The surface this binder covered was a run of strands and neighbouring loops, reaching to the end of the target chain and mixing oily side chains with charged ones. The target was an HpaII family restriction endonuclease from Sphingobacteriaceae, or possibly one domain of it.

Target sequence: MYIFVTMLQGLKALYIVIRNGEAICFETNLRAFVRKFEEIEGESRNFDFFYRKFKRERLFKLTLSGKEYTFQKLL

Our starting point was an 86-residue minibinder that met this surface with its first helix, its third helix and the loop just beyond.

Starting sequence: SEFERVRRFVLRMLRLVEMGPDSELVYEGAREAARDAARDGMSLRLIRSIRTPVYNYVGKDPELQARFARRLDEILAEIAAEQAAQ

Structure prediction before any mutation:
Amino acid sequence: MYIFVTMLQGLKALYIVIRNGEAICFETNLRAFVRKFEEIEGESRNFDFFYRKFKRERLFKLTLSGKEYTFQKLL
Amino acid sequence: SEFERVRRFVLRMLRLVEMGPDSELVYEGAREAARDAARDGMSLRLIRSIRTPVYNYVGKDPELQARFARRLDEILAEIAAEQAAQ
Repeated sequence: MYIFVTMLQGLKALYIVIRNGEAICFETNLRAFVRKFEEIEGESRNFDFFYRKFKRERLFKLTLSGKEYTFQKLL
Repeated sequence: SEFERVRRFVLRMLRLVEMGPDSELVYEGAREAARDAARDGMSLRLIRSIRTPVYNYVGKDPELQARFARRLDEILAEIAAEQAAQ
């Protein structure tokens, strides 16, 4: 019949981090993402680092506290 | 690529939950999405871990969230059994 306006039309960003084959943090805005990840990993980088990194790359890796994290901007 | 697999699966799941909170059409779509993701090489562990973001978009109804989680766990158990049989 017809399709309702999807939330994807209103969604401007989507961030995820994967470690050991699991998505451990997922947020729809970068400040919330960084805040949540800082709670998980005490050696995290700050907001400005992720902001600048995601302007250049949609996928990148960091090793923090001996653990490898894969960060992705899906939108 | 791994990036494209994760992106495709996440966006597919988000589109599905927007269609309605407790629809057999949505559950059938989730089964297909999970099977396609597993065939594309995503581990069931990763697929299962992504369900938490999907809960955030199903709404604040605990009964709906629990029902969706149960249905997805059933789907993943089915896929795991199929993989074990190979």

The structures and binding effects we'll walk through were all computed, and none was measured. In each trial, a script made one or two swaps in the working design, meaning the best binder so far.

## Trial 1: Y57F

We began with Y57F, at a binder loop tyrosine that rested against target M7, F26 and T28. The swap was predicted to be a wash, and it was dropped. Phenylalanine touched target L11 instead, so the hydroxyl seemed dispensable at this stage.

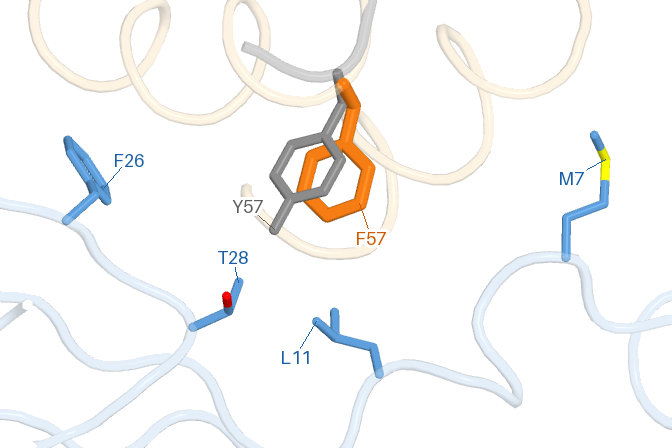
Y57F, with the old side chain gray, the new one orange, and target M7, L11, F26 and T28 blue. Each close-up shows one of several predicted models, with close polar atoms joined by dashes; only those that persist from model to model count as bonds in the text.

## Trial 2: P53L and V58K

P53L replaced a third-helix proline lying against target F26, and V58K a loop valine with no lasting target contact. The predicted effect was stronger binding, and both entered the working design. Leucine lay along target A23, I24, C25 and F26, while binder Y57 gained a hydrogen bond to target T28. Leucine plausibly covered this hydrophobic strand better and suited a helix better. The lysine found no steady partner, though we can't exclude its contribution.

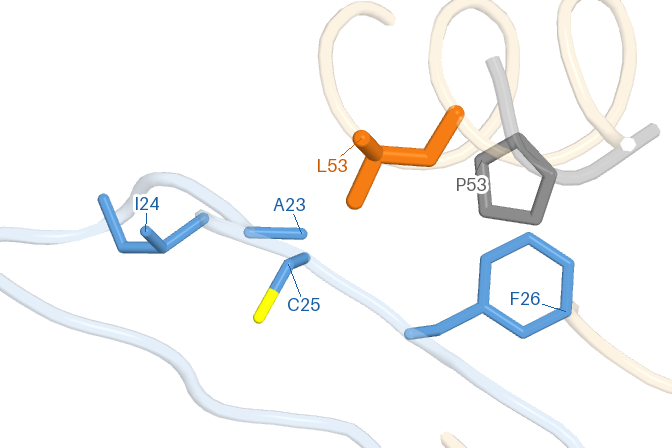
P53L beside target A23, I24, C25 and F26.

## Trial 3: S49F

S49F changed a third-helix serine that touched target E22 and hydrogen-bonded to the backbone of target A23. Carrying it, the binder was expected to bind far more weakly than the working design. No reliable bound arrangement emerged. Phenylalanine's side chain can't make that bond, and presumably there was no room for a ring.

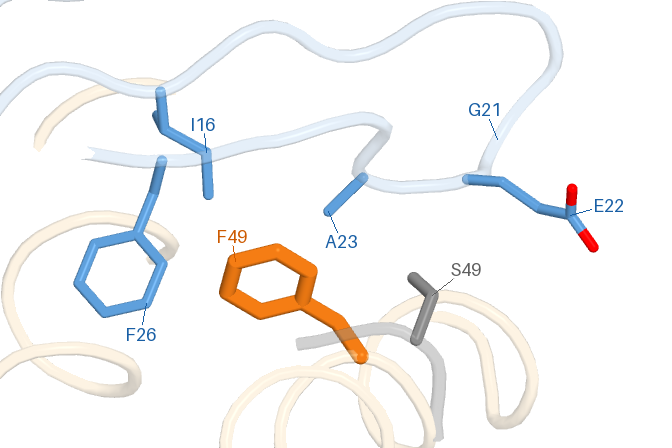
S49F laid onto the earlier design's pose, near target G21, E22 and A23.

## Trial 4: R7F

Over on the first helix, R7F replaced an arginine that leaned on target L74 and hydrogen-bonded to its backbone, close to the like charge of target R58. It was predicted to be a large setback. The ring touched target L74 and L75, but binder F3, V6 and L11 each lost some packing. The hydrogen bond apparently mattered more than any relief from repulsion.

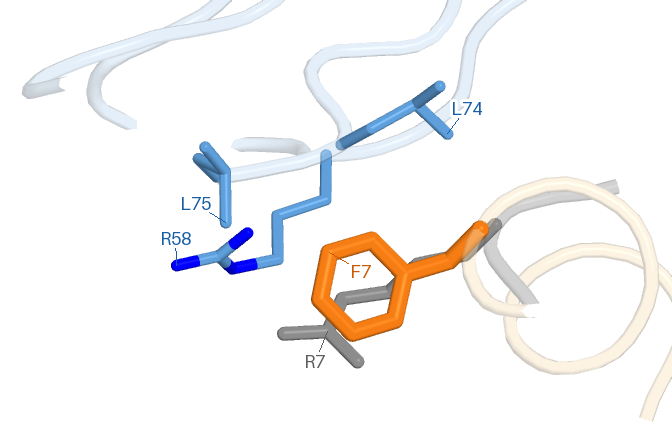
R7F with target R58, L74 and L75.

## Trial 5: E18A and V26A

E18A shortened a first-helix glutamate lying against target F4, M7 and L8, and V26A a second-helix valine with no steady target partner. The computed effect was tighter binding, and both were carried forward. Binder A18 touched target V5, while A26 stayed out of contact. Removing a charge from oily surroundings may have helped, but neither swap was tested alone.

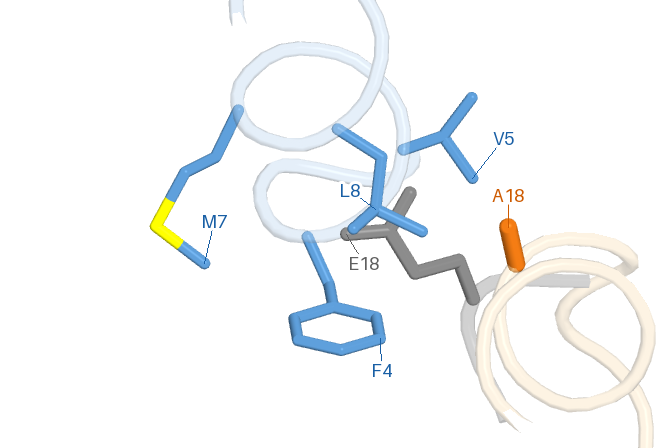
E18A near target F4, V5, M7 and L8.

## Trial 6: I50E and L53E

On the third helix, I50E replaced an isoleucine grazing target I16 and A23, and L53E the leucine spanning target A23 to F26. With both, predicted binding was far weaker than in the working design. The binder could not be placed with confidence, perhaps because burying negative charges against a hydrophobic patch is costly.

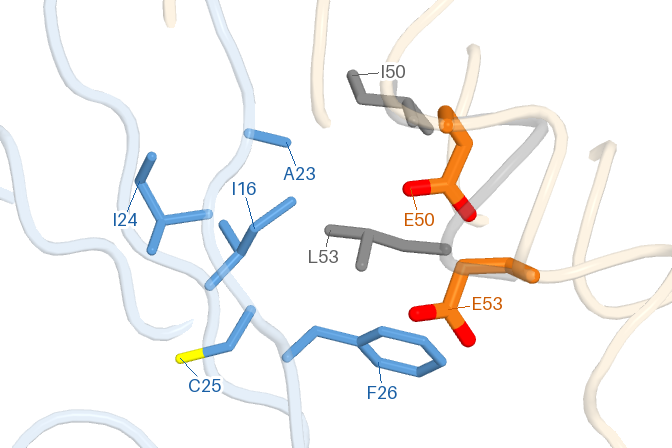
I50E and L53E laid onto the earlier design's pose, by target I16 and A23 to F26.

## Trial 7: R51F

R51F changed a third-helix arginine that had no persistent contact with the target. It was predicted to be an improvement, and it joined the working design. The phenylalanine made no lasting contact either, and binder Y57 stopped packing against target T28. The contacts don't explain this gain.

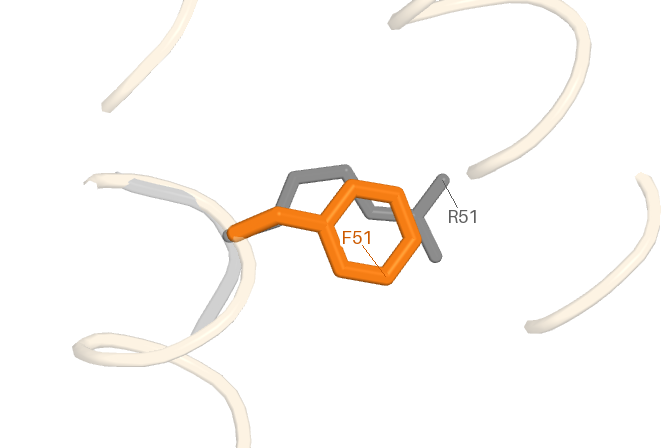
R51F, with no target residue close enough to draw.

## Trial 8: A18V and V54G

A18V enlarged an alanine that brushed target F4, while V54G removed a third-helix side chain resting on target F26. Modelled binding became neither stronger nor weaker, so the working design stood. Binder V18 reached target F4, V5 and L8, whereas glycine only skimmed target F26. A gain and a loss may have cancelled.

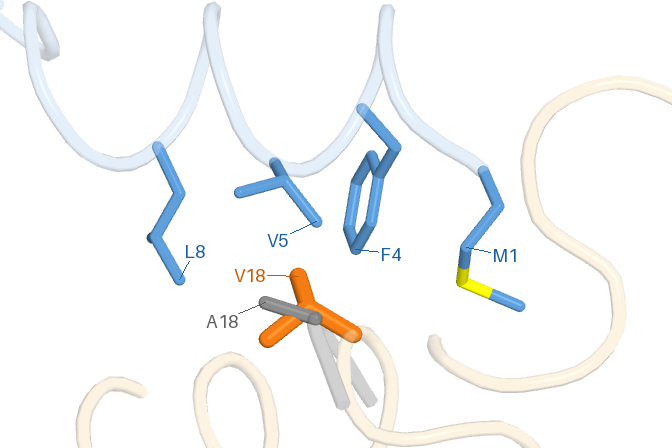
A18V beside target M1, F4, V5 and L8.

## Trial 9: L53M and Y57F

L53M changed the leucine along target A23 to F26, and Y57F the tyrosine that by now touched target F26 and hydrogen-bonded to target E27. Carrying both, the binder was expected to be weaker than the working design. Methionine traded target I24 for I16, and phenylalanine met target F26 and T28 without the hydrogen bond. Either the more flexible side chain or the missing hydroxyl could have been responsible.

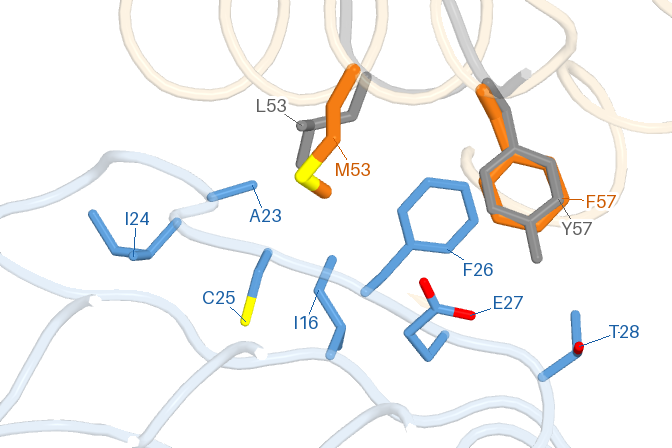
L53M and Y57F with target I16 and A23 to T28.

## Trial 10: L46A

L46A trimmed a third-helix leucine nestled against target I18, G21 and E22, its backbone hydrogen-bonded to that of G21. This was predicted to be a setback. The backbone bond survived but the packing vanished, which suggests that leucine's hydrophobic bulk mattered in itself.

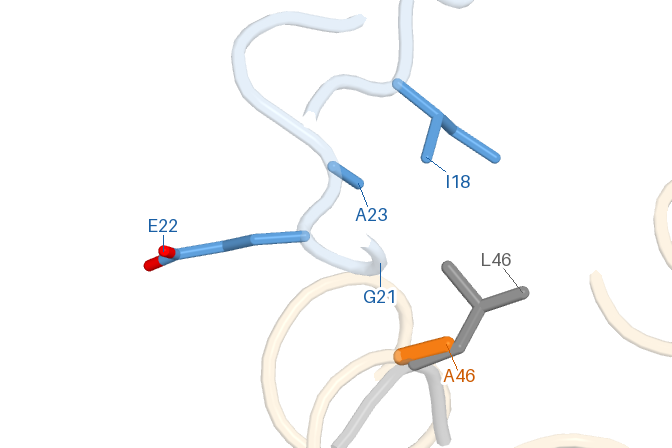
L46A near target I18, G21, E22 and A23.

## Trial 11: L53F

L53F put a ring in place of the leucine covering target A23 to F26. The predicted effect was weaker binding. Phenylalanine touched the same residues, but its neighbours shifted: binder L14 and Y57 lost target F26 as binder V10 gained it. The ring may have been too bulky to preserve the surrounding fit.

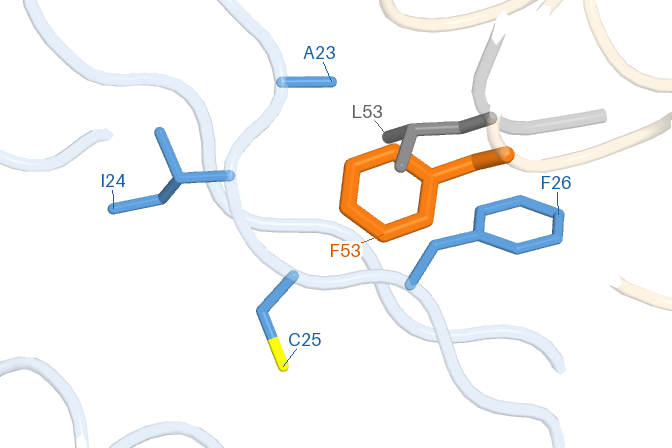
L53F against target A23, I24, C25 and F26.

## Trial 12: L46A and Y57L

L46A again shortened the leucine on target I18, G21 and E22, now with Y57L at the tyrosine on target F26 and E27. As modelled, this binder was far weaker than the working design. Alanine kept only the backbone bond, and binder L57 touched target F4 and F26 with no bond to E27. Since the drop exceeded that for L46A alone, losing the tyrosine seemingly added a cost.

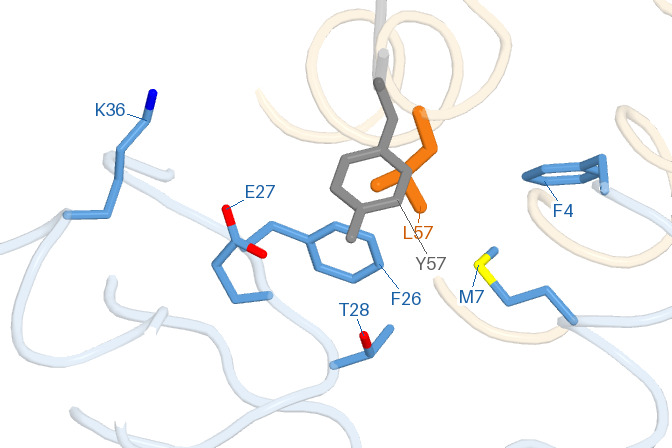
Y57L with target F4, F26, E27 and T28.

## Trial 13: F3I

Near the start of the first helix, F3I replaced a ring touching target R58, L59, Q72, K73 and L74. It was predicted to be a wash, and was not kept. Isoleucine held only target R58 and L59, while binder V6 moved from target I18 to I16. The ring's wider reach apparently added little.

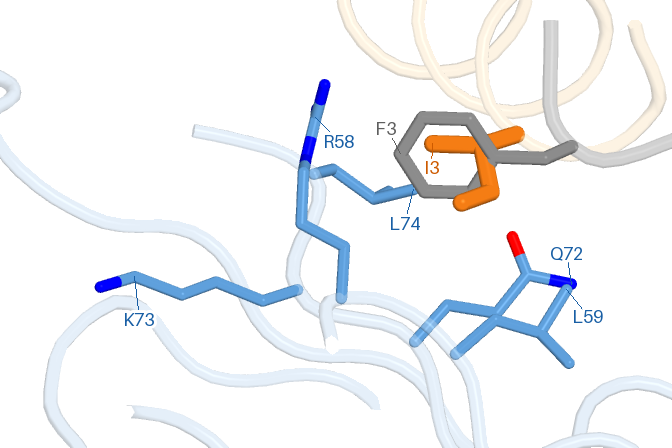
F3I beside target R58, L59 and Q72 to L74.

## Trial 14: F3A and Y27F

F3A cut that same ring back to a methyl group, and Y27F altered a second-helix tyrosine with no stable target contact. The computed effect was no real change in binding, and neither was adopted. Alanine made just a backbone hydrogen bond to target Q72. Position 3 again looked tolerant, although Y27F could have masked a loss.

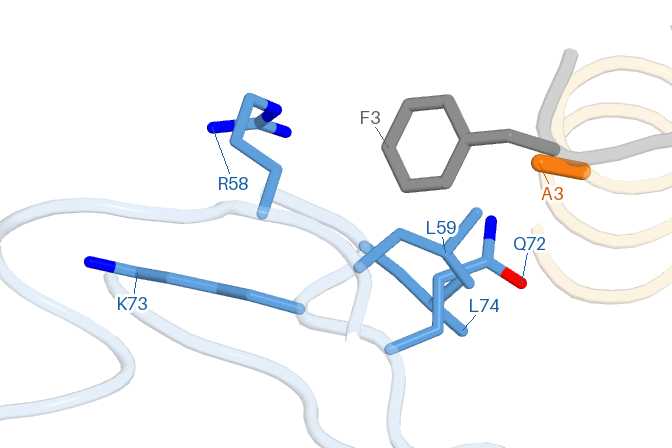
F3A near target R58, L59 and Q72 to L74.

## Trial 15: R7V

R7V brought us back to the arginine bonded to the backbone of target L74. Carrying valine, the binder was expected to bind far more weakly than the working design. Valine still touched target L74 but made no hydrogen bond, and binder F3 slipped off target K73 and L74. As with R7F, oily contact seemed a poor substitute for that bond.

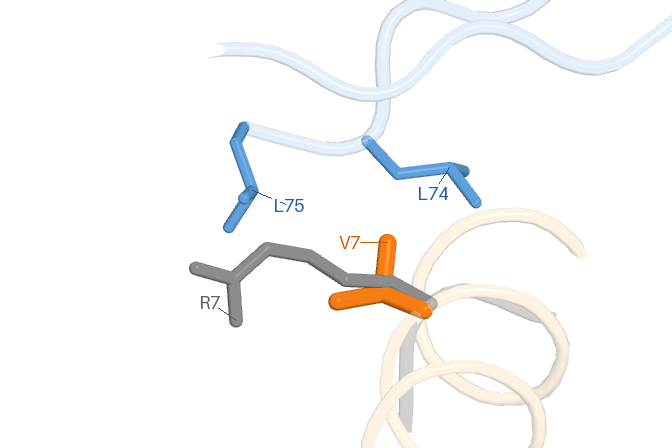
R7V with target L74 and L75.

## Trial 16: L11E

One helical turn along, L11E replaced a binder leucine resting on L75, the target's last residue. It was predicted to be a setback. Glutamate hardly reached L75, and binder V6 lost target I18. A charged side chain was presumably a poor partner for the target's leucine.

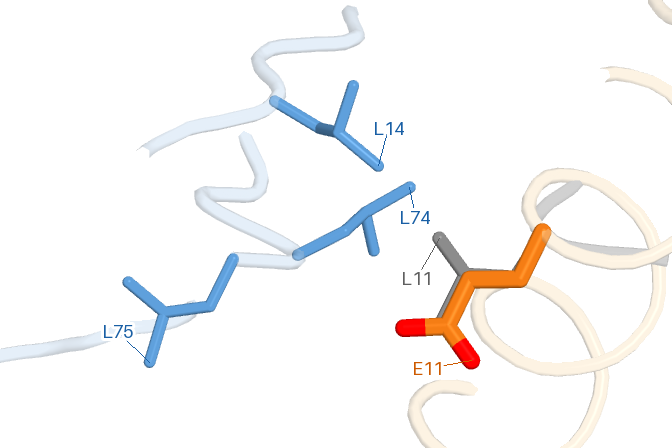
L11E near target L14, L74 and L75.

## Trial 17: F3W and L53F

F3W enlarged the ring beside target R58, L59 and Q72 to L74, and L53F replaced the leucine on target A23 to F26. The modelled effect was weaker binding. Tryptophan hydrogen-bonded to the backbone of target K73 and phenylalanine kept the strand contacts, but binder R45 lost its bond to target N20. L53F had been unfavorable alone, so it may account for this result.

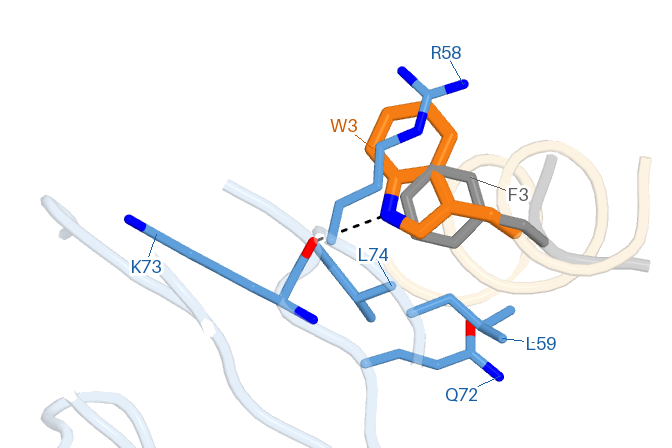
F3W among target R58, L59 and Q72 to L74.

## Trial 18: L14V and I50E

L14V shortened a first-helix leucine touching the target's own L14 and F26, and I50E changed the isoleucine just within reach of target I16 and A23. With this pair, predicted binding was far weaker than in the working design. No dependable placement was found. Both variants containing I50E ended this way, which casts suspicion on that charge, though it was never tested alone.

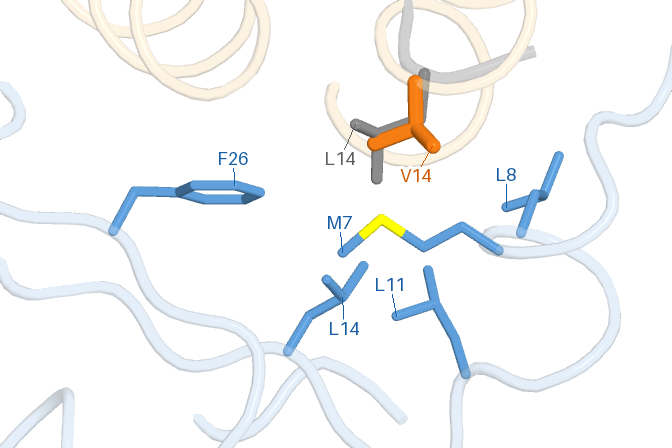
L14V with target M7, L8, L11, L14 and F26.

## What the predictions favor

The best design was the one from trial 7, carrying P53L, V58K, E18A, V26A and R51F. It was predicted to bind far better than the start, with a confidently modelled interface.

Final sequence: SEFERVRRFVLRMLRLVAMGPDSELAYEGAREAARDAARDGMSLRLIRSIFTLVYNYKGKDPELQARFARRLDEILAEIAAEQAAQ

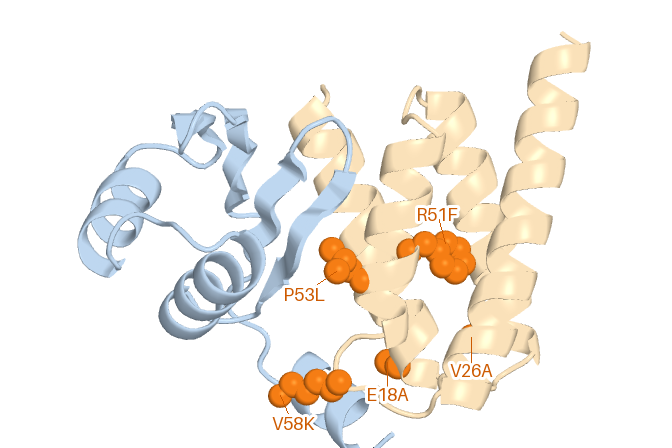
The final complex, with the target pale blue, the binder pale orange and the changed side chains as orange spheres.

So what did this target want? The predictions favored well-fitted hydrophobic side chains, together with hydrogen bonds to the target's backbone. On the binder's first helix, that meant arginine at 7 bonding to target L74, and leucine at 11 against target L75. On the third, it meant leucine at 46 against target I18, a small serine at 49 bonding to target A23, and leucine at 53 along the strand to target F26. Tyrosine at 57 looked worth keeping once it reached target E27. Binder position 3 was forgiving despite its broad contact, and the benefit of phenylalanine at 51 remained unexplained.

The predictions argued against oily replacements at binder position 7, trimming 46, and rings at 49 or 53. They also disfavored glutamate facing the target's oily patches, directly at binder position 11 and, on the evidence of paired swaps only, at 18, 50 and 53.